# Side-chain requirements of a nanobody against a bacterial plasmid stabilization protein

A glycine just past the end of a helix marks the site considered here on a bacterial plasmid stabilization protein. Having no side chain, it leaves its backbone open to the binder, a nanobody of 118 residues.

Target sequence: MDKVAKALKKFSAGEQSKIKKLLIRLKTGVLKDLDLKKLKGYDDIFRVRKGKIRILYKVNENNEIYILAIERRSDNIYNLK

Starting binder sequence: EVQLVESGGGVVQPGGSLRLSCAASGFTFSRYFMYWYRQAAGIERELIATISPNGDTYYVDSVKGRFTISRDNSENTMYLQMNSLRAEDTGLYYCARAEVNSPDPDYWGQGTLVTVSS

Predicted structure:
């Protein structure tokens, strides 16, 4: 999976491990306690969040999952310090 | 009408093997995530294995390396090969179906009993 491997390069090794575990859960349907939402305005695009990591994915007509983006959320949403 | 029918349960000695089947009907089997759960007496059902529409698999740690989930989409059947069975594997085994992006199954079989006793 060259596209996912390329997206992972911008993350630390620890983050890559967490992302890989999350991707396995998405692809195998182990979704309990995941923060998962459908993207507004789309019938077939979803996002899942875990910590500061957000994954966007598409579900096709055969319920196969395609990863669209892997992103890091902003660290200063609240400016708490 | 969605139906899931498990079979293949029985009494087996520790270290033995069983193969469970789940025959599905009333829906497009190949499009669904399928699951095996088990329930020991007095305990909530626990997930043990999953298989995606395209064959990706997941196992909980207690069965990994001993159990193998598989599916035959042409026969609308899911399987669970259980090897190296232990007393703690005793329980009712259920197959289940879930919609994509659903954390919980929407349809369940009636279960097949597996008893591992010496």
């Amino acid at each position: 999976m060259d596209k996912v491997a390329k997206a992972l390069k911008k993350f630390s090794a620890g983050e890559q491990s967490k992302i890989k575990k999350l991707l396995i859960r998405l692809k195998t349907g182990v979704l309990k306690d995941l923060d998962l939402k459908k993207l507004k305005g789309y019938d077939d695009i979803f996002r899942v969040r875990k910590g500061k990591i957000r994954i966007l994915y598409k579900v096709n007509e055969n319920n196969e999952i395609y990863i669209l983006a892997i992103e890091r959320r902003s660290d200063n949403i609240y400016n708490l310090k | 009408e969605v139906q899931l029918v498990e079979s293949g349960g029985g009494v087996v000695q520790p270290g033995g093997s069983l193969r469970l089947s789940c025959a599905a009907s009333g829906f497009t089997f190949s499009r669904y995530f399928m699951y095996w759960y088990r329930q020991a007496a007095g305990i909530e059902r626990e997930l043990i294995a999953t298989i995606s529409p395209n064959g990706d698999t997941y196992y909980v740690d207690s069965v990994k390396g001993r159990f193998t989930i598989s599916r035959d989409n042409s026969e609308n059947t899911m399987y669970l090969q259980m090897n190296s069975l232990r007393a703690e594997d005793t329980g009712l085994y259920y197959c289940a179906r879930a919609e994509v992006n659903s954390p919980d199954p929407d349809y369940w079989g009636q279960g097949t009993l597996v008893t591992v006793s010496s």

Numbering is sequential along each chain and follows no antibody convention. All structures and outcomes are computed, with effects drawn from comparing predicted interfaces rather than from measurement.

At the outset, binder F33 in CDR1 lies against target K27, T28 and G29, while binder Y35 hydrogen-bonds to the G29 backbone. CDR2 meets target T28 and V30, and CDR3 reaches target L31, F46, Y57, V59 and N63. Each design is made from, and compared with, the best so far, called the incumbent.

## 1. S102L

The predicted interface with S102L is likely worse than that of the starting design, which remains the incumbent. Serine and leucine alike only graze target L31 from this CDR3 position. The larger, hydrophobic side chain finds no additional packing, which may leave it unfavorably exposed.

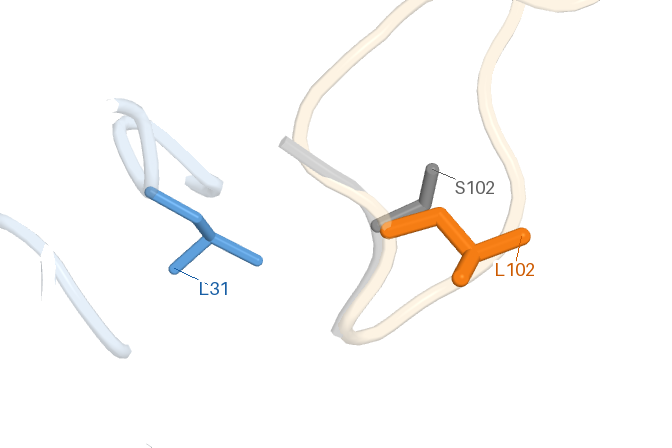
Binder substitution S102L beside target L31, with the old side chain in gray, the new one in orange and the target in blue. These views use one predicted model apiece and draw its polar contacts as dashes; the text counts only contacts that most of the models share.

## 2. S52G and N54Q

With S52G and N54Q, the binder is predicted to bind more tightly, and both CDR2 substitutions are carried forward. Binder N54 only brushes target E64, whereas the longer glutamine rests against it and hydrogen-bonds to the target I65 backbone. Position 52 remains in marginal contact, but binder R31, T50 and P53 gain packing on target N62, T28 and N63, respectively. Glycine may let the loop settle closer, although the two contributions cannot be separated.

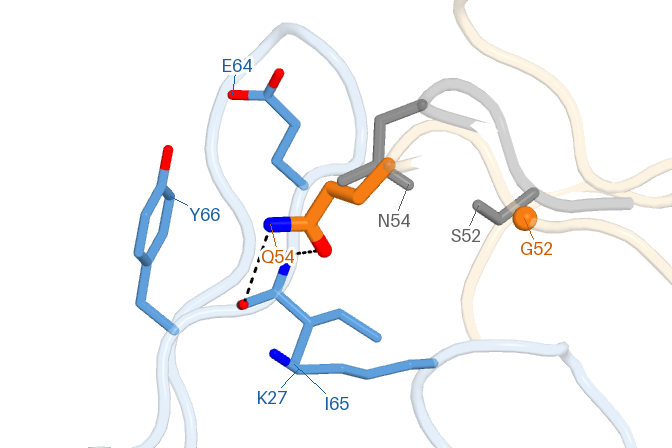
Binder substitutions S52G and N54Q with target K27, E64, I65 and Y66.

## 3. F33Y and Q54N

Together, F33Y and Q54N appear to compromise predicted binding severely, and neither is kept. In CDR1, tyrosine covers target K27, T28 and G29 as phenylalanine does. In CDR2, the return to asparagine gives up the contacts with target E64 and I65, and binder R31 and P53 lose their recent packing. The shorter amide is a plausible cause, but the added hydroxyl may also contribute.

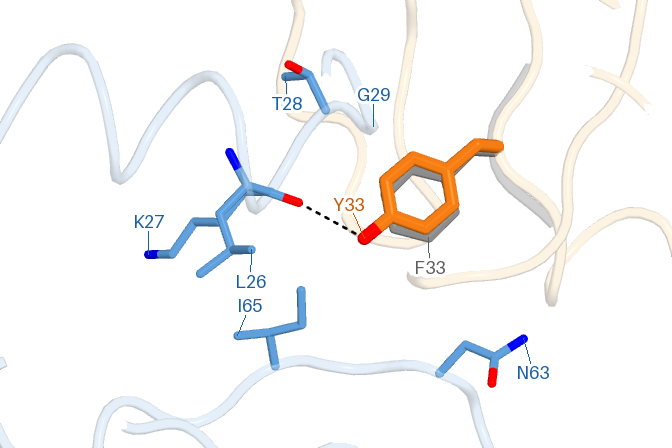
Binder substitution F33Y with target L26 to G29, N63 and I65.

## 4. D104Y

D104Y appears detrimental to modelled binding, so the incumbent stands. This CDR3 aspartate forms a salt bridge with target K32, whereas the uncharged tyrosine finds no lasting partner. Loss of the charge pair probably explains the decline, which comes with a loss of packing between binder T50 and target T28.

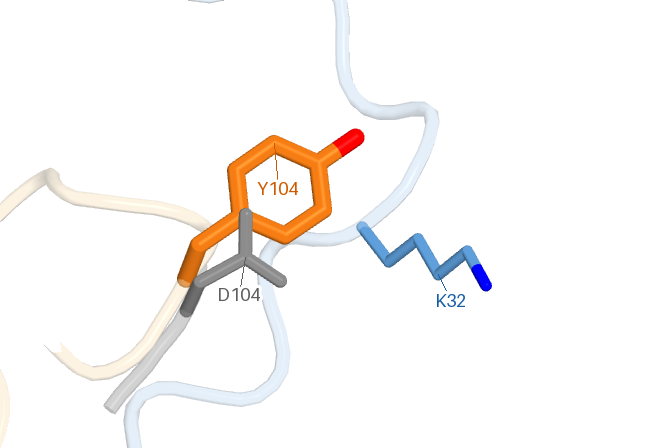
Binder substitution D104Y with target K32.

## 5. F33Y and D104Y

Judged against the incumbent, the design carrying F33Y and D104Y has a far looser predicted hold and is set aside. The salt bridge to target K32 is again lost, while binder Y33 keeps the ring's packing and adds a hydrogen bond to the target L26 backbone. Because D104Y alone costs less, F33Y seems to carry its own penalty. One hydrogen bond may not repay the cost of stripping water from a hydroxyl and fitting it into a tight space.

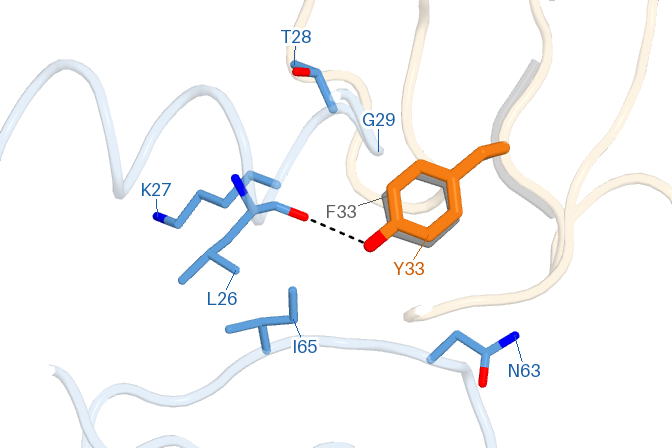
Binder substitution F33Y among target L26, K27, T28, G29, N63 and I65.

## 6. D56Y

Following D56Y, the complex shows improved predicted binding, and this design becomes the incumbent. Both residues lie against target K27 from CDR2, and binder Q54 now also packs against target I65. Although aspartate might seem the natural partner for lysine, it forms no salt bridge here. An aromatic ring probably offers a better surface for the lysine's hydrocarbon stem.

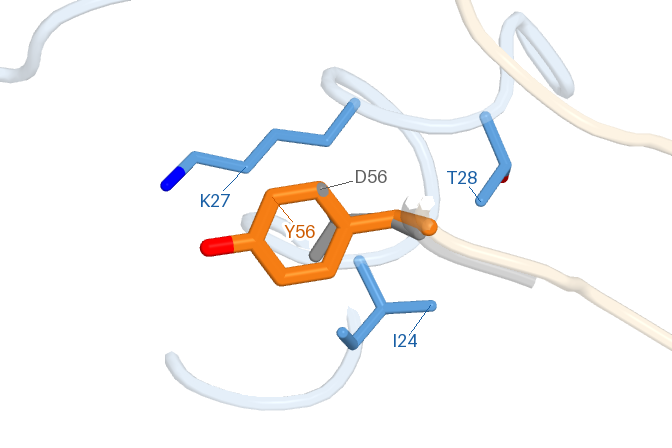
Binder substitution D56Y with target I24, K27 and T28.

## 7. F33Y and N101G

The computed interface with F33Y and N101G is likely much worse than the incumbent's, and the pair is dropped. Binder Y33 again bonds to the target L26 backbone. In CDR3, glycine forfeits the asparagine's packing against target F46 and Y57 and its hydrogen bond to Y57, leaving only a faint contact with L31. Either change could be costly, and their shares are unresolved.

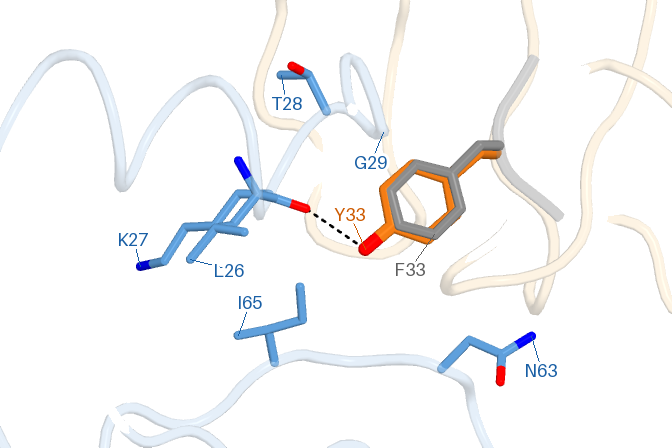
Binder substitution F33Y near target L26 to G29, N63 and I65.

## 8. S30K and P103W

With S30K and P103W, the binder is expected to bind about as well as the incumbent, which is retained. Position 30 in CDR1 only skims target N62 with either side chain. In CDR3, tryptophan spreads across target G29 to K32, where proline meets only L31. However, binder Y35 and Q54 lose packing on target G29 and I65, respectively, so gains and losses may cancel.

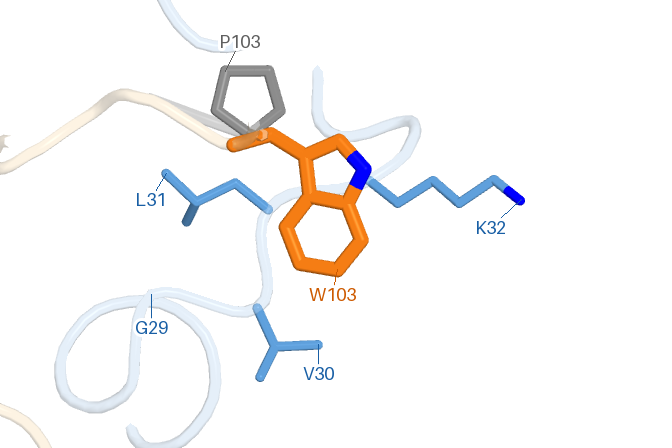
Binder substitution P103W with target G29, V30, L31 and K32.

## 9. R31K and T50A

R31K and T50A appear to boost predicted binding, and both enter the incumbent. In CDR1, lysine preserves arginine's packing on target N62 and the backbone hydrogen bond to N63. In CDR2, alanine surrenders threonine's hydrogen bond and packing at target T28. Elsewhere, binder framework residue L47 gains contact with target V30, binder Y58 with I24, and binder N101 with L36. A smaller residue 50 may allow a closer overall fit, though neither substitution is tested alone.

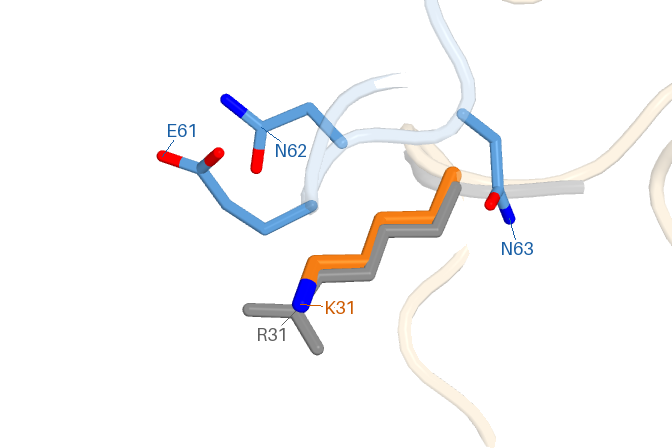
Binder substitution R31K with target E61, N62 and N63.

## 10. K31E and G52A

The combination of K31E and G52A appears highly detrimental to computed binding and is discarded. Glutamate keeps the backbone bond to target N63 but loses the packing on N62, and it brings negative charge near target E61. Alanine, like glycine, hardly meets the target, yet its neighbor P53 loses packing on target N63, and binder Q54 switches its hydrogen bond from target I65 to N63. Charge repulsion and a displaced CDR2 are both plausible causes.

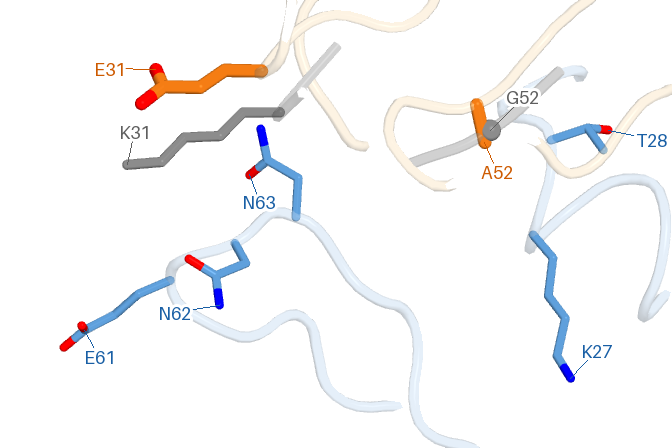
Binder substitutions K31E and G52A with target K27, T28 and E61 to N63.

## 11. F33R and P103D

Relative to the incumbent, F33R with P103D gives a much looser modelled grip, and neither is adopted. Arginine loses the ring's contact with target K27 while bonding to the N63 backbone. Aspartate keeps proline's contact with target L31 and bonds to the K32 backbone. These hydrogen bonds probably fail to offset the cost of placing charges where nonpolar side chains sit well.

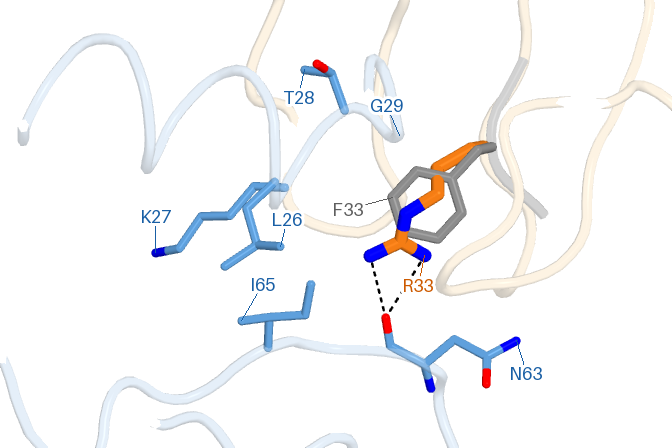
Binder substitution F33R with target L26 to G29, N63 and I65.

## 12. P53H and V100H

After P53H and V100H, the complex shows greatly impaired predicted binding, leaving the incumbent in place. Binder H53 still meets target N63, and H100 adds target I65 to valine's contacts with V59 and N63. Binder Q54, however, loses its packing and hydrogen bond at target E64 and I65. Removing proline may reshape CDR2, or either histidine may crowd the glutamine out.

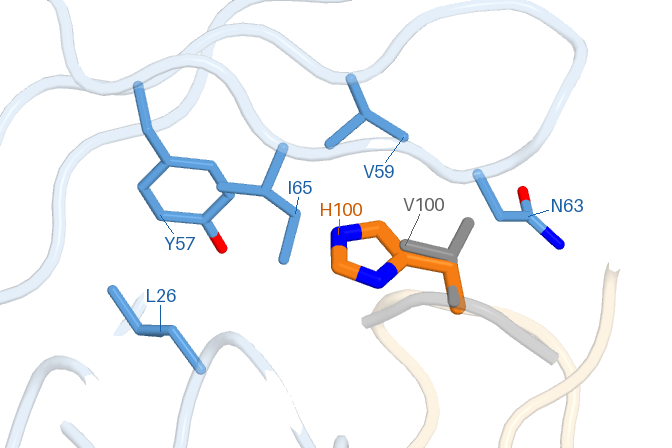
Binder substitution V100H with target L26, Y57, V59, N63 and I65.

## 13. A50L

For A50L, the predicted interface is likely far worse than the incumbent's, so alanine stays. Alanine sits just within reach of target T28 and V30. With leucine, the binder cannot be placed reliably, so no new contacts can be described. A reasonable inference is that this part of CDR2 has no room for a bulky side chain.

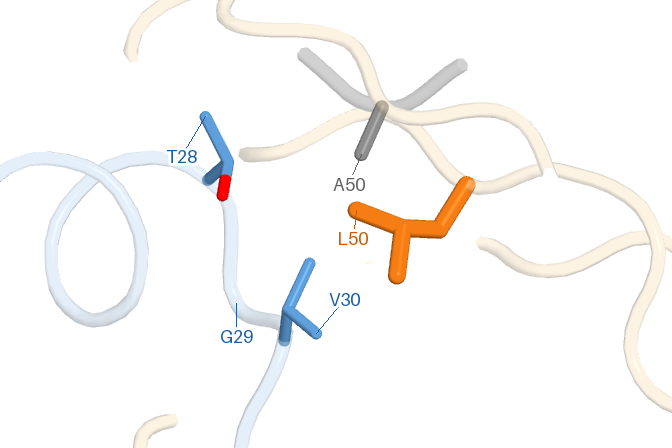
Binder substitution A50L with target T28, G29 and V30.

## 14. Y58F and N101Y

With Y58F and N101Y, the binder is predicted to bind more loosely, and the incumbent is unchanged. In CDR2, phenylalanine keeps tyrosine's contacts with target I24, T28 and V30 and adds R25. In CDR3, tyrosine retains target F46 and gains V59, but loses L36 and Y57, including the hydrogen bond. The contacts point toward position 101, although the pairing prevents a firm assignment.

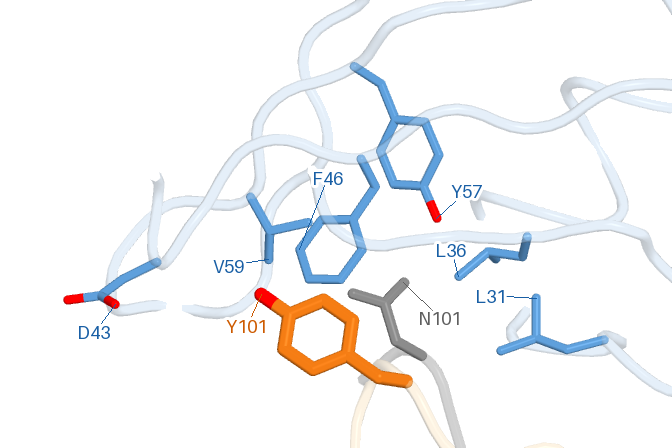
Binder substitution N101Y with target L31, L36, D43, F46, Y57 and V59.

## 15. V100Y

V100Y appears to compromise modelled binding and is not retained. Valine rests on target V59 and N63, while tyrosine reaches across G29, L31, F46, Y57, V59 and I65 and hydrogen-bonds to Y57 and the L26 backbone. Meanwhile, binder F33, Q54 and N101 lose packing on target K27, I65 and L36, respectively. The large ring seems to win its contacts at the expense of the surrounding fit.

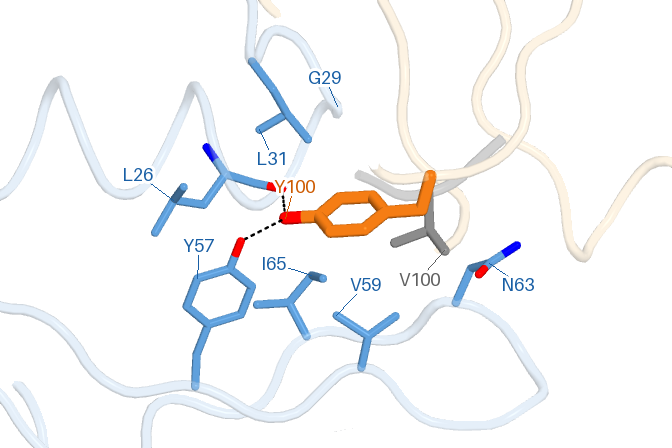
Binder substitution V100Y with target L26, G29, L31, Y57, V59, N63 and I65.

## 16. G52M and Y56V

G52M with Y56V appears severely detrimental to predicted binding, and both are rejected. In the incumbent, binder G52 lies lightly against target K27 and T28, and binder Y56 both packs against and hydrogen-bonds to K27. The variant yields no dependable arrangement, so its contacts cannot explain the result. Methionine may crowd the helix end, and valine may be too short to cover the lysine.

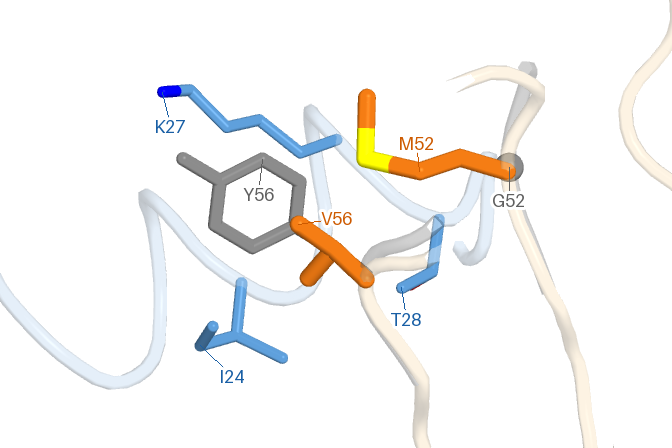
Binder substitutions G52M and Y56V, laid onto the incumbent's pose, with target I24, K27 and T28.

## The final design and what the predictions favor

The best design overall is design 9, which carries R31K, T50A, S52G, N54Q and D56Y. Its interface is modelled with confidence, and it is predicted to bind far better than the starting nanobody.

Final binder sequence: EVQLVESGGGVVQPGGSLRLSCAASGFTFSKYFMYWYRQAAGIERELIAAIGPQGYTYYVDSVKGRFTISRDNSENTMYLQMNSLRAEDTGLYYCARAEVNSPDPDYWGQGTLVTVSS

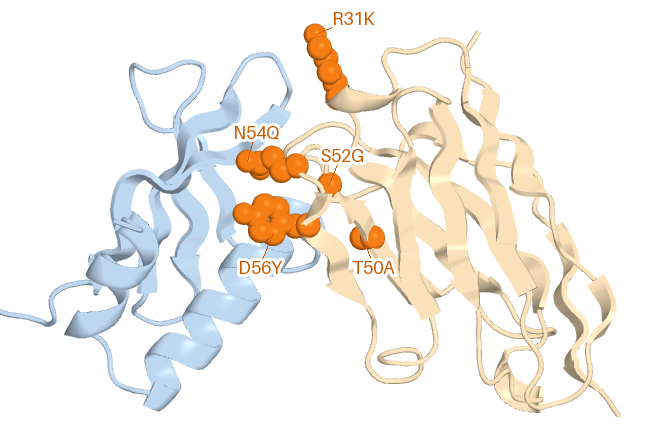
The whole final complex, with the target in pale blue, the binder in pale orange and side chains that differ from the start as orange spheres.

The predictions favor aromatic cover for the target's helix end and adjoining loop: binder F33 over target K27 to G29, Y35 at G29, Y56 along K27, and Y58 across I24, T28 and V30. Among these rings they favor small residues, alanine at binder position 50 and glycine at 52. On the target strands, the preferred binder offers amides that both pack and hydrogen-bond, Q54 at target E64 and I65 and N101 at Y57, with a compact V100 against V59. Binder K31 and P53 meet the target's N62 and N63, while binder L47 and P103 supply nonpolar contacts to V30 and L31.

The predictions disfavor leucine at binder positions 50 and 102 and tyrosine at 33, 100 and 104. With less certainty, because the evidence comes from paired substitutions, they also discourage an acid at 31, a charge at 33, a larger residue at 52, and replacement of P53, Q54 or N101. Overall, they favor side chains that fit together at this site over large ones that add contacts while disturbing their neighbors.